A surface that mixes charged and nonpolar side chains poses two chemical problems at once. A binder must fit closely over the nonpolar groups, and it must compensate any polar group that it deprives of water. The site considered here, on the GntR-family DNA-binding transcriptional regulator YhcF from Alicyclobacillus, was such a surface. All complexes were computer models, and the binding outcomes drawn from them were predictions rather than measurements.

The target sequence was: MTLDPPWQPPAWSLDPSRPLYEQISRLIRTELACGRLAPGTRLPPVRELAVHLRVTPNTVMRAYVELERDGLIQTFRGQGTFVSRDPSVVTASRRALAREAVSYVERIAESMGMSVEALIRLAKGEDEGGDSA

The starting design, a helical minibinder of 86 residues, was: GDERLRELWREYAGEEKAEELEEYIENGEMQDLIEFVVLEFFTLARSSGSSSARRQARKAKRLLRYLFEKYGDEEDADLEEMVEEA

Predicted starting complex, target first:
Amino acid sequence: MTLDPPWQPPAWSLDPSRPLYEQISRLIRTELACGRLAPGTRLPPVRELAVHLRVTPNTVMRAYVELERDGLIQTFRGQGTFVSRDPSVVTASRRALAREAVSYVERIAESMGMSVEALIRLAKGEDEGGDSA
Amino acid sequence: GDERLRELWREYAGEEKAEELEEYIENGEMQDLIEFVVLEFFTLARSSGSSSARRQARKAKRLLRYLFEKYGDEEDADLEEMVEEA
Repeated sequence: MTLDPPWQPPAWSLDPSRPLYEQISRLIRTELACGRLAPGTRLPPVRELAVHLRVTPNTVMRAYVELERDGLIQTFRGQGTFVSRDPSVVTASRRALAREAVSYVERIAESMGMSVEALIRLAKGEDEGGDSA
Repeated sequence: GDERLRELWREYAGEEKAEELEEYIENGEMQDLIEFVVLEFFTLARSSGSSSARRQARKAKRLLRYLFEKYGDEEDADLEEMVEEA
């Protein structure tokens, strides 16, 4: 909708010990998944987002290219870069974030020698008396 | 003077868009130009099934090879590789 306010990136805190472009793409997917960034919305130009996040333009470019390869955004000469109007981009963003979160938890659970379910119970305090000695 | 750049741009964007290139040049915004053409290249490359889109993607890639060579910096190496692999 041309009357919707433009998306403004939140103030994000990035972890420089991990690839910054992966964090930026994940943060944009989060905005899509939560509905704050809608299909058809114009994204800021690479340089403007880079200034906002205090990263290099190439870092933002890599994030945008990743999103483009996944079909979540499109760039049109003379008009800019936009979230795809395909409403499935919301579902795709939710699935990508869920897969990322589960993969992270699976890696931690594996390193601790427990199932993901057991790890979740441990974090909630529901199974603190299980294997703990 | 960069007649090669203007020729490649003309092939990519058409004669009617010559002013767009000149604005990038006048403002010293060659990295912004590279970034824009990279993003459009990937939009075009993803648009399988259109011979027009494939032709346009090839024109964008030729322009990008020249832009990376003449106006790119060391930080562009990753982008250049991504374009070549697509």

Each mutant was made from, and compared with, the parent sequence, meaning the best binder design up to that point.

The first mutant, D32W+F42N, exchanged an acid for a large aromatic group and an aromatic group for a small amide, both in binder helix 3. The starting design could not be placed reliably on the target, so neither old residue had assignable contacts. The mutant ranked worse. It also lacked a dependable binding mode, which left the decline without a structural explanation.

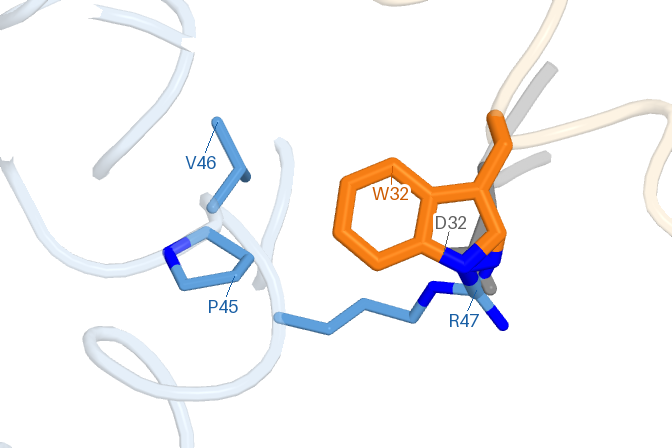
The D32W replacement is shown with target P45, V46 and R47, with the old side chain in gray, the new one in orange and the target's residues in blue. Here and below, any dashes link polar atoms that lie close in one sampled model; the text counts only contacts that most of the models share.

L39F+E40D enlarged a hydrophobic side chain and shortened the adjacent acid in helix 3, again at positions with no established partners. The pair was predicted to impair binding. The placement remained uncertain, and the effects of the two replacements could not be separated.

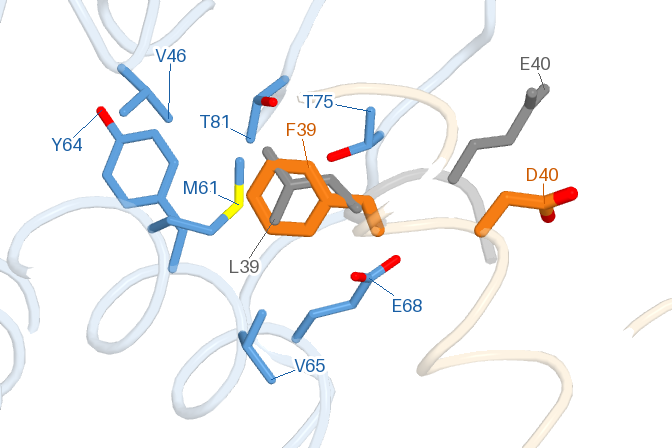
L39F+E40D is shown with target residues including M61, Y64, V65 and T75.

Y12D+E20W removed an aromatic ring from helix 1 and added one to helix 2, where the old contacts were likewise undefined. The ranking was essentially unchanged. No clear binding mode emerged, and the parent sequence was retained.

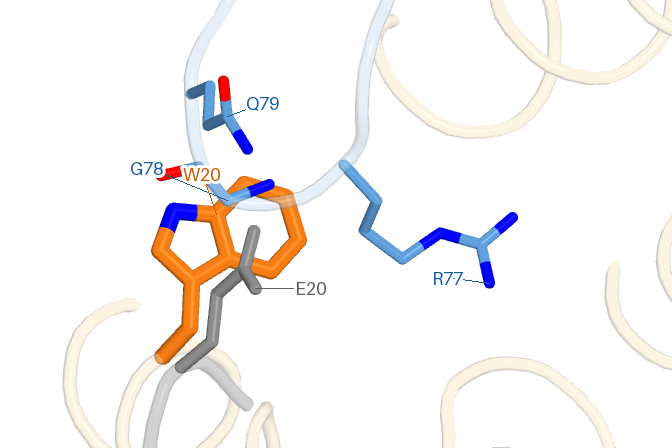
E20W is shown with target R77, G78 and Q79, with the old binder superimposed on the new pose.

L39Y put a phenol in place of the helix 3 leucine, whose partners were still unknown. This mutant was expected to be a weaker binder. Its model offered no trustworthy contacts, but the single replacement suggested that a larger, more polar side chain suited position 39 less well.

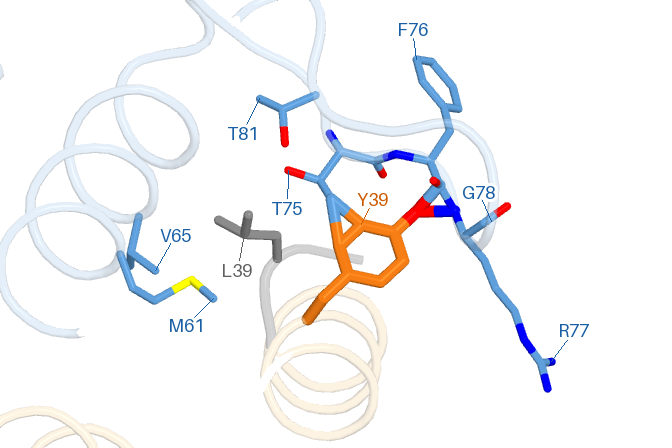
L39Y is shown with target residues including M61, V65, T75 and T81.

D32E lengthened a helix 3 aspartate, which had no defined contact, by one methylene group. The replacement was predicted to improve binding, and the mutant became the parent sequence. The binder now adopted a well-defined position, with its E32 lying against target R47. The extra reach probably helped the acid approach the positively charged arginine.

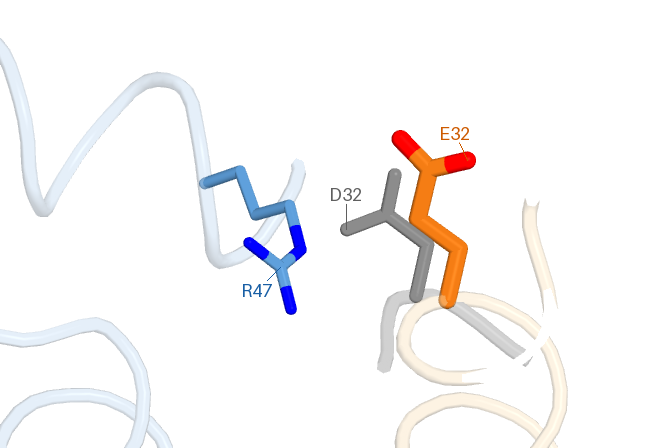
D32E is shown with target R47.

E84R reversed the charge of a helix 5 glutamate that made no persistent contact with the target. The mutant ranked worse. The arginine found no lasting partner either, so direct contacts did not account for the result.

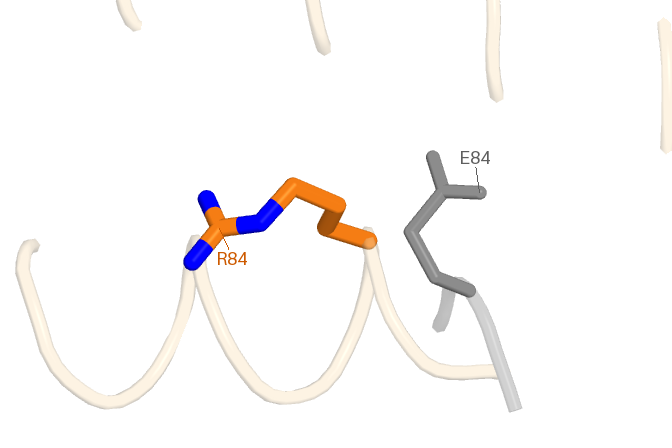
E84R is shown with no target residue near enough to be drawn.

In F42Q+L79I, the helix 3 phenylalanine had rested on target V65, E68 and R69, and the helix 5 leucine on target M61. The combination was predicted to destabilize the complex severely, and the binder no longer had a reliable position. Glutamine may have been a poor substitute for a ring covering valine and the aliphatic stems of two charged residues, although the altered branching of isoleucine could also have contributed.

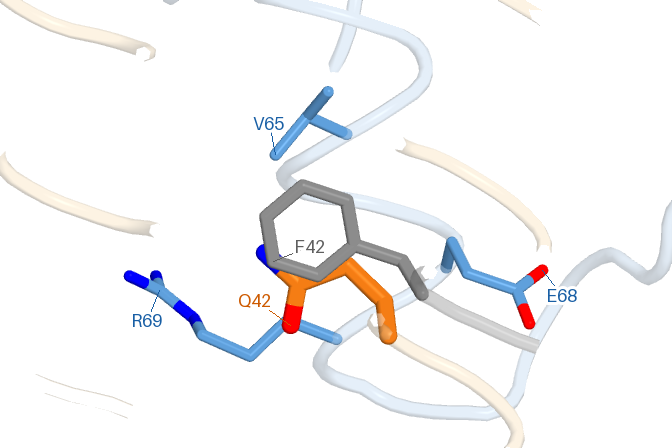
F42Q is shown with target V65, E68 and R69.

E35R+L39F altered two helix 3 residues that both touched target M61. The glutamate also formed a salt bridge with target R47, while the leucine reached target Y64 and T75. The mutant was expected to be a much weaker binder, and its contacts could not be assigned. Repulsion between arginines and crowding by the rigid phenyl ring were both plausible causes.

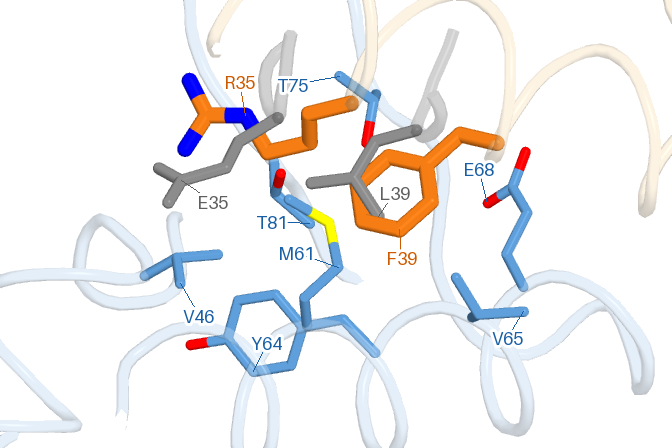
E35R+L39F is shown with target residues including V46, M61, Y64 and T75.

L39Y+T43N changed the same leucine, seated against target M61, Y64 and T75, along with a threonine one helical turn away. That threonine lay against target Q74 and formed hydrogen bonds to target E68 and the backbone of target T75. The mutant ranked far worse and lost its defined binding mode. Asparagine may have failed to reproduce the geometry of the hydroxyl, but tyrosine had already been unfavorable alone and might have been sufficient.

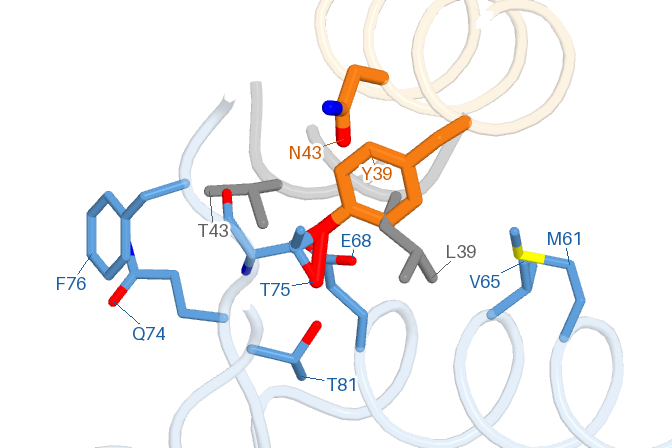
L39Y+T43N is shown with target residues including M61, E68, Q74 and T75.

E32D+E40R shortened the acid that touched target R47 and reversed the charge of a helix 3 glutamate paired with target R77. Together, the replacements were predicted to impair binding greatly. No dependable interface remained, probably because the earlier gain at position 32 was undone while a positive charge was introduced beside a target arginine.

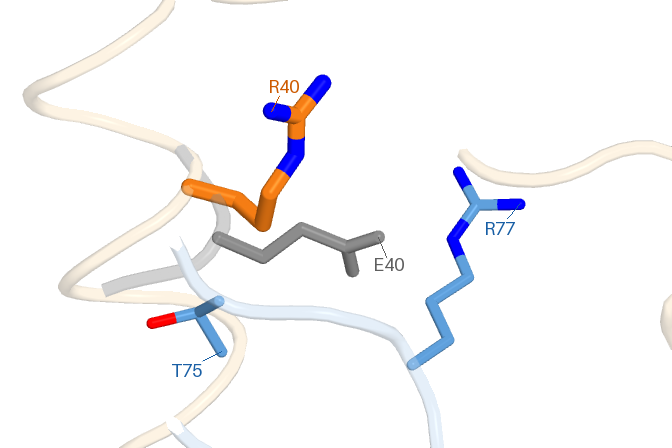
E40R is shown with target T75 and R77.

L39H+F42Y added polar groups to the leucine contacting target M61, Y64 and T75 and to the phenylalanine contacting target V65, E68 and R69, the former becoming an imidazole and the latter a phenol. The mutant ranked far worse and could not be positioned with confidence. Burying either group without a hydrogen-bonding partner would have carried a desolvation cost, which may explain the loss.

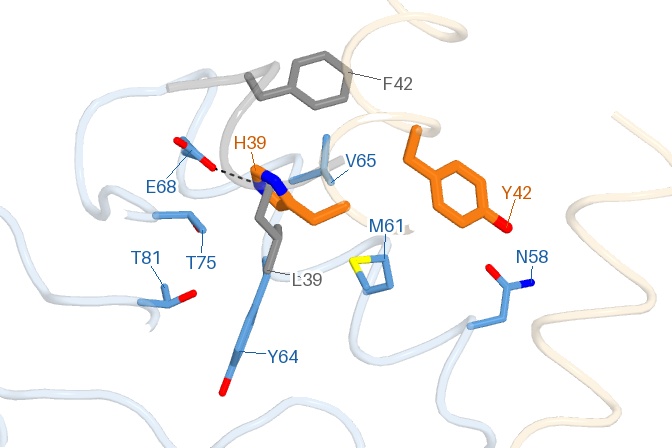
L39H+F42Y is shown with target residues including M61, Y64, V65 and E68.

A13K+L39Y replaced a helix 1 alanine that only grazed target R77, together with the leucine lying on target M61, Y64 and T75. The pair was predicted to destabilize the complex markedly, and the binder's placement became uncertain. Lysine may have been repelled by the arginine, though the result also agreed with the decline of the other mutants carrying tyrosine at position 39.

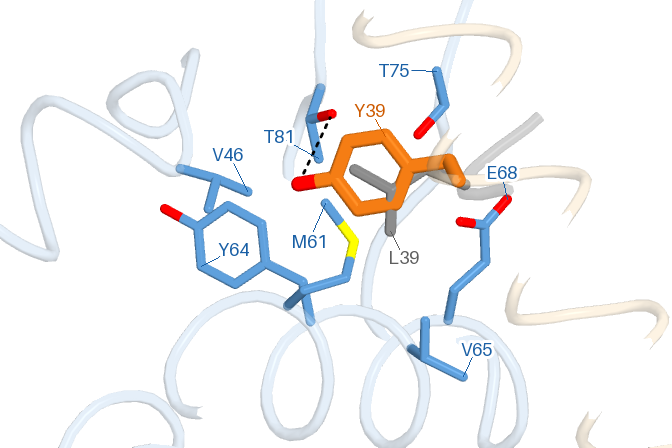
L39Y is shown with target residues including V46, M61, Y64 and T75.

F42W enlarged the ring that covered target V65, E68 and R69. This mutant was expected to be a far weaker binder, and it gave no reliable contacts. Because the replacement was made alone, it indicated that aromatic character was insufficient here. The site probably accommodated the size and shape of a phenyl ring better than those of an indole.

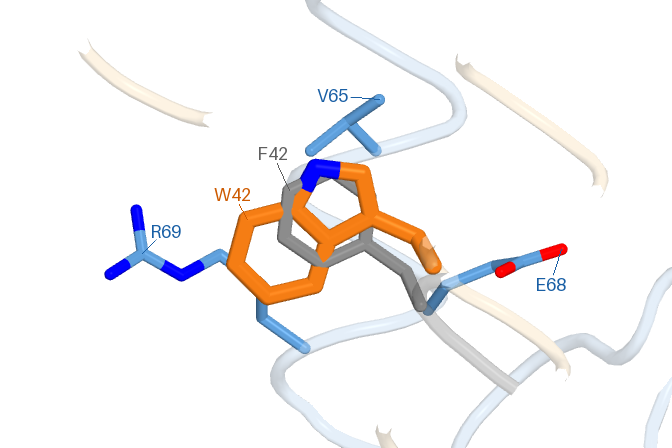
F42W is shown with target V65, E68 and R69.

F36E+S47Q changed two helix 3 residues, a phenylalanine lying across target T75, F76 and R77 and a serine with no regular partner. The combination was predicted to improve binding greatly and was carried forward. Binder E36 only brushed target T75, R77 and G78, and binder Q47 made no persistent contact. However, binder E40 gained a hydrogen bond to the backbone of target R77, while binder K17 came near that arginine despite their like charges. Exchanging the bulky ring for an acid may have let the helix settle against this basic loop, although a contribution from S47Q could not be excluded.

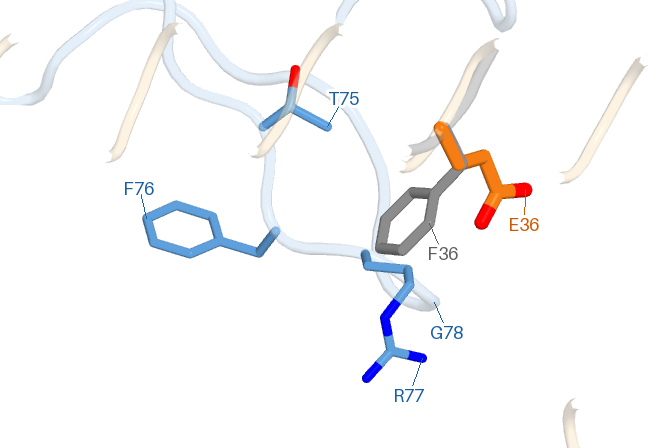
F36E is shown with target T75, F76, R77 and G78.

E35H removed the glutamate that formed a salt bridge with target R47 and leaned on target M61. The mutant ranked about the same and was not adopted. Histidine lay against target P57 and M61, and binder E32 lost its contact with target R47. The new packing may have offset the lost interactions, which suggested that engaging this arginine was dispensable in this background.

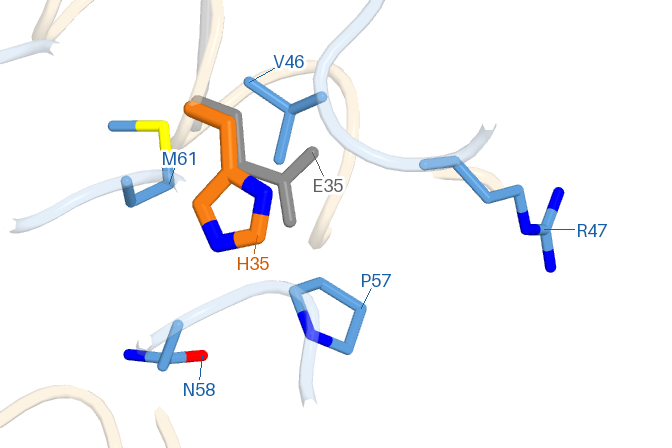
E35H is shown with target V46, R47, P57, N58 and M61.

In E40H+M82L, the helix 3 glutamate had engaged target R77 through packing, a salt bridge and a hydrogen bond to its backbone, while the helix 5 methionine had rested on target V65 and R69. The mutant was expected to be a stronger binder and became the parent sequence. Binder H40 lay against target T75 and R77, and binder L82 made only glancing contact with target R62, V65 and R69. With an acid now at binder position 36, ring packing may have been worth more than another charge. Alternatively, leucine may have supported the binder's own fold, since neither replacement was tested alone.

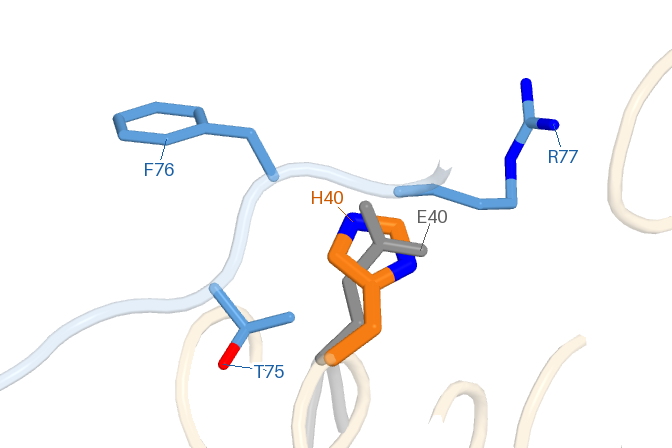
E40H is shown with target T75, F76 and R77.

V38A+L82K trimmed a helix 3 valine in contact with target M61 and substituted lysine for the leucine that skimmed target R62, V65 and R69. The pair was predicted to destabilize the complex severely, and no credible binding mode survived. Alanine probably left a gap beside the methionine, and lysine would have brought a positive charge near two arginines. Either effect could have dominated.

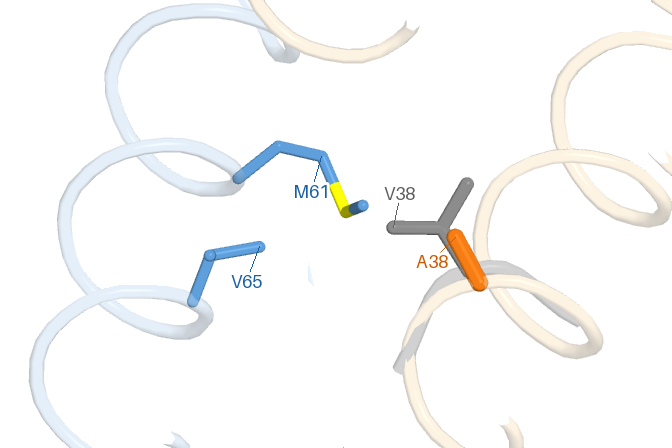
V38A is shown with target M61 and V65, with the mutant superimposed on the pose of the earlier design.

The best design overall was D32E+F36E+E40H+S47Q+M82L, which ranked far better than the starting design and had a confidently predicted interface.

Its sequence was: GDERLRELWREYAGEEKAEELEEYIENGEMQELIEEVVLHFFTLARQSGSSSARRQARKAKRLLRYLFEKYGDEEDADLEELVEEA

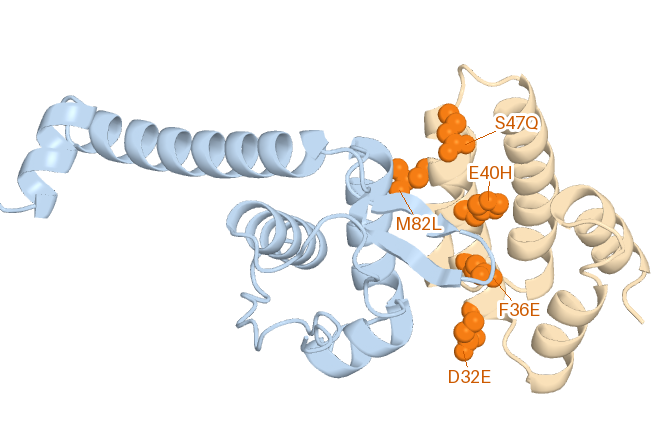
The whole final complex is shown with the target in pale blue, the binder in pale orange and the side chains that differ from the start as orange spheres.

Taken together, the predictions favored a closely fitted nonpolar center, carried mainly by binder helix 3. The aliphatic binder residues V38, L39 and L79 surrounded target M61, with the leucine at 39 also reaching target Y64, V65 and T75. The phenyl ring of binder F42 covered target V65, E68 and R69. Beside it, the small hydroxyl-bearing binder residue T43 formed hydrogen bonds to target E68 and the target T75 backbone, and binder R46 lay against target R69 and G71.

Around this center, the predictions favored a largely acidic rim facing the target's arginines. Binder E32 and E35 paired with target R47, binder E20 with target R77, and binder D78 with target R62, while binder D78 and the backbone of binder E75 hydrogen-bonded to target N58. Glutamate was preferred to aspartate at position 32, whereas position 35 tolerated histidine. At the loop bearing target R77 and G78, the favored binder residues were glutamate at 36 and histidine at 40, each introduced alongside another replacement.

The predictions argued most directly against tyrosine at binder position 39, tryptophan at 42 and arginine at 84. On the less certain evidence of double mutants, they also disfavored other rings at 39, polar side chains at 42, a smaller residue at 38, and new positive charges facing the target's arginines.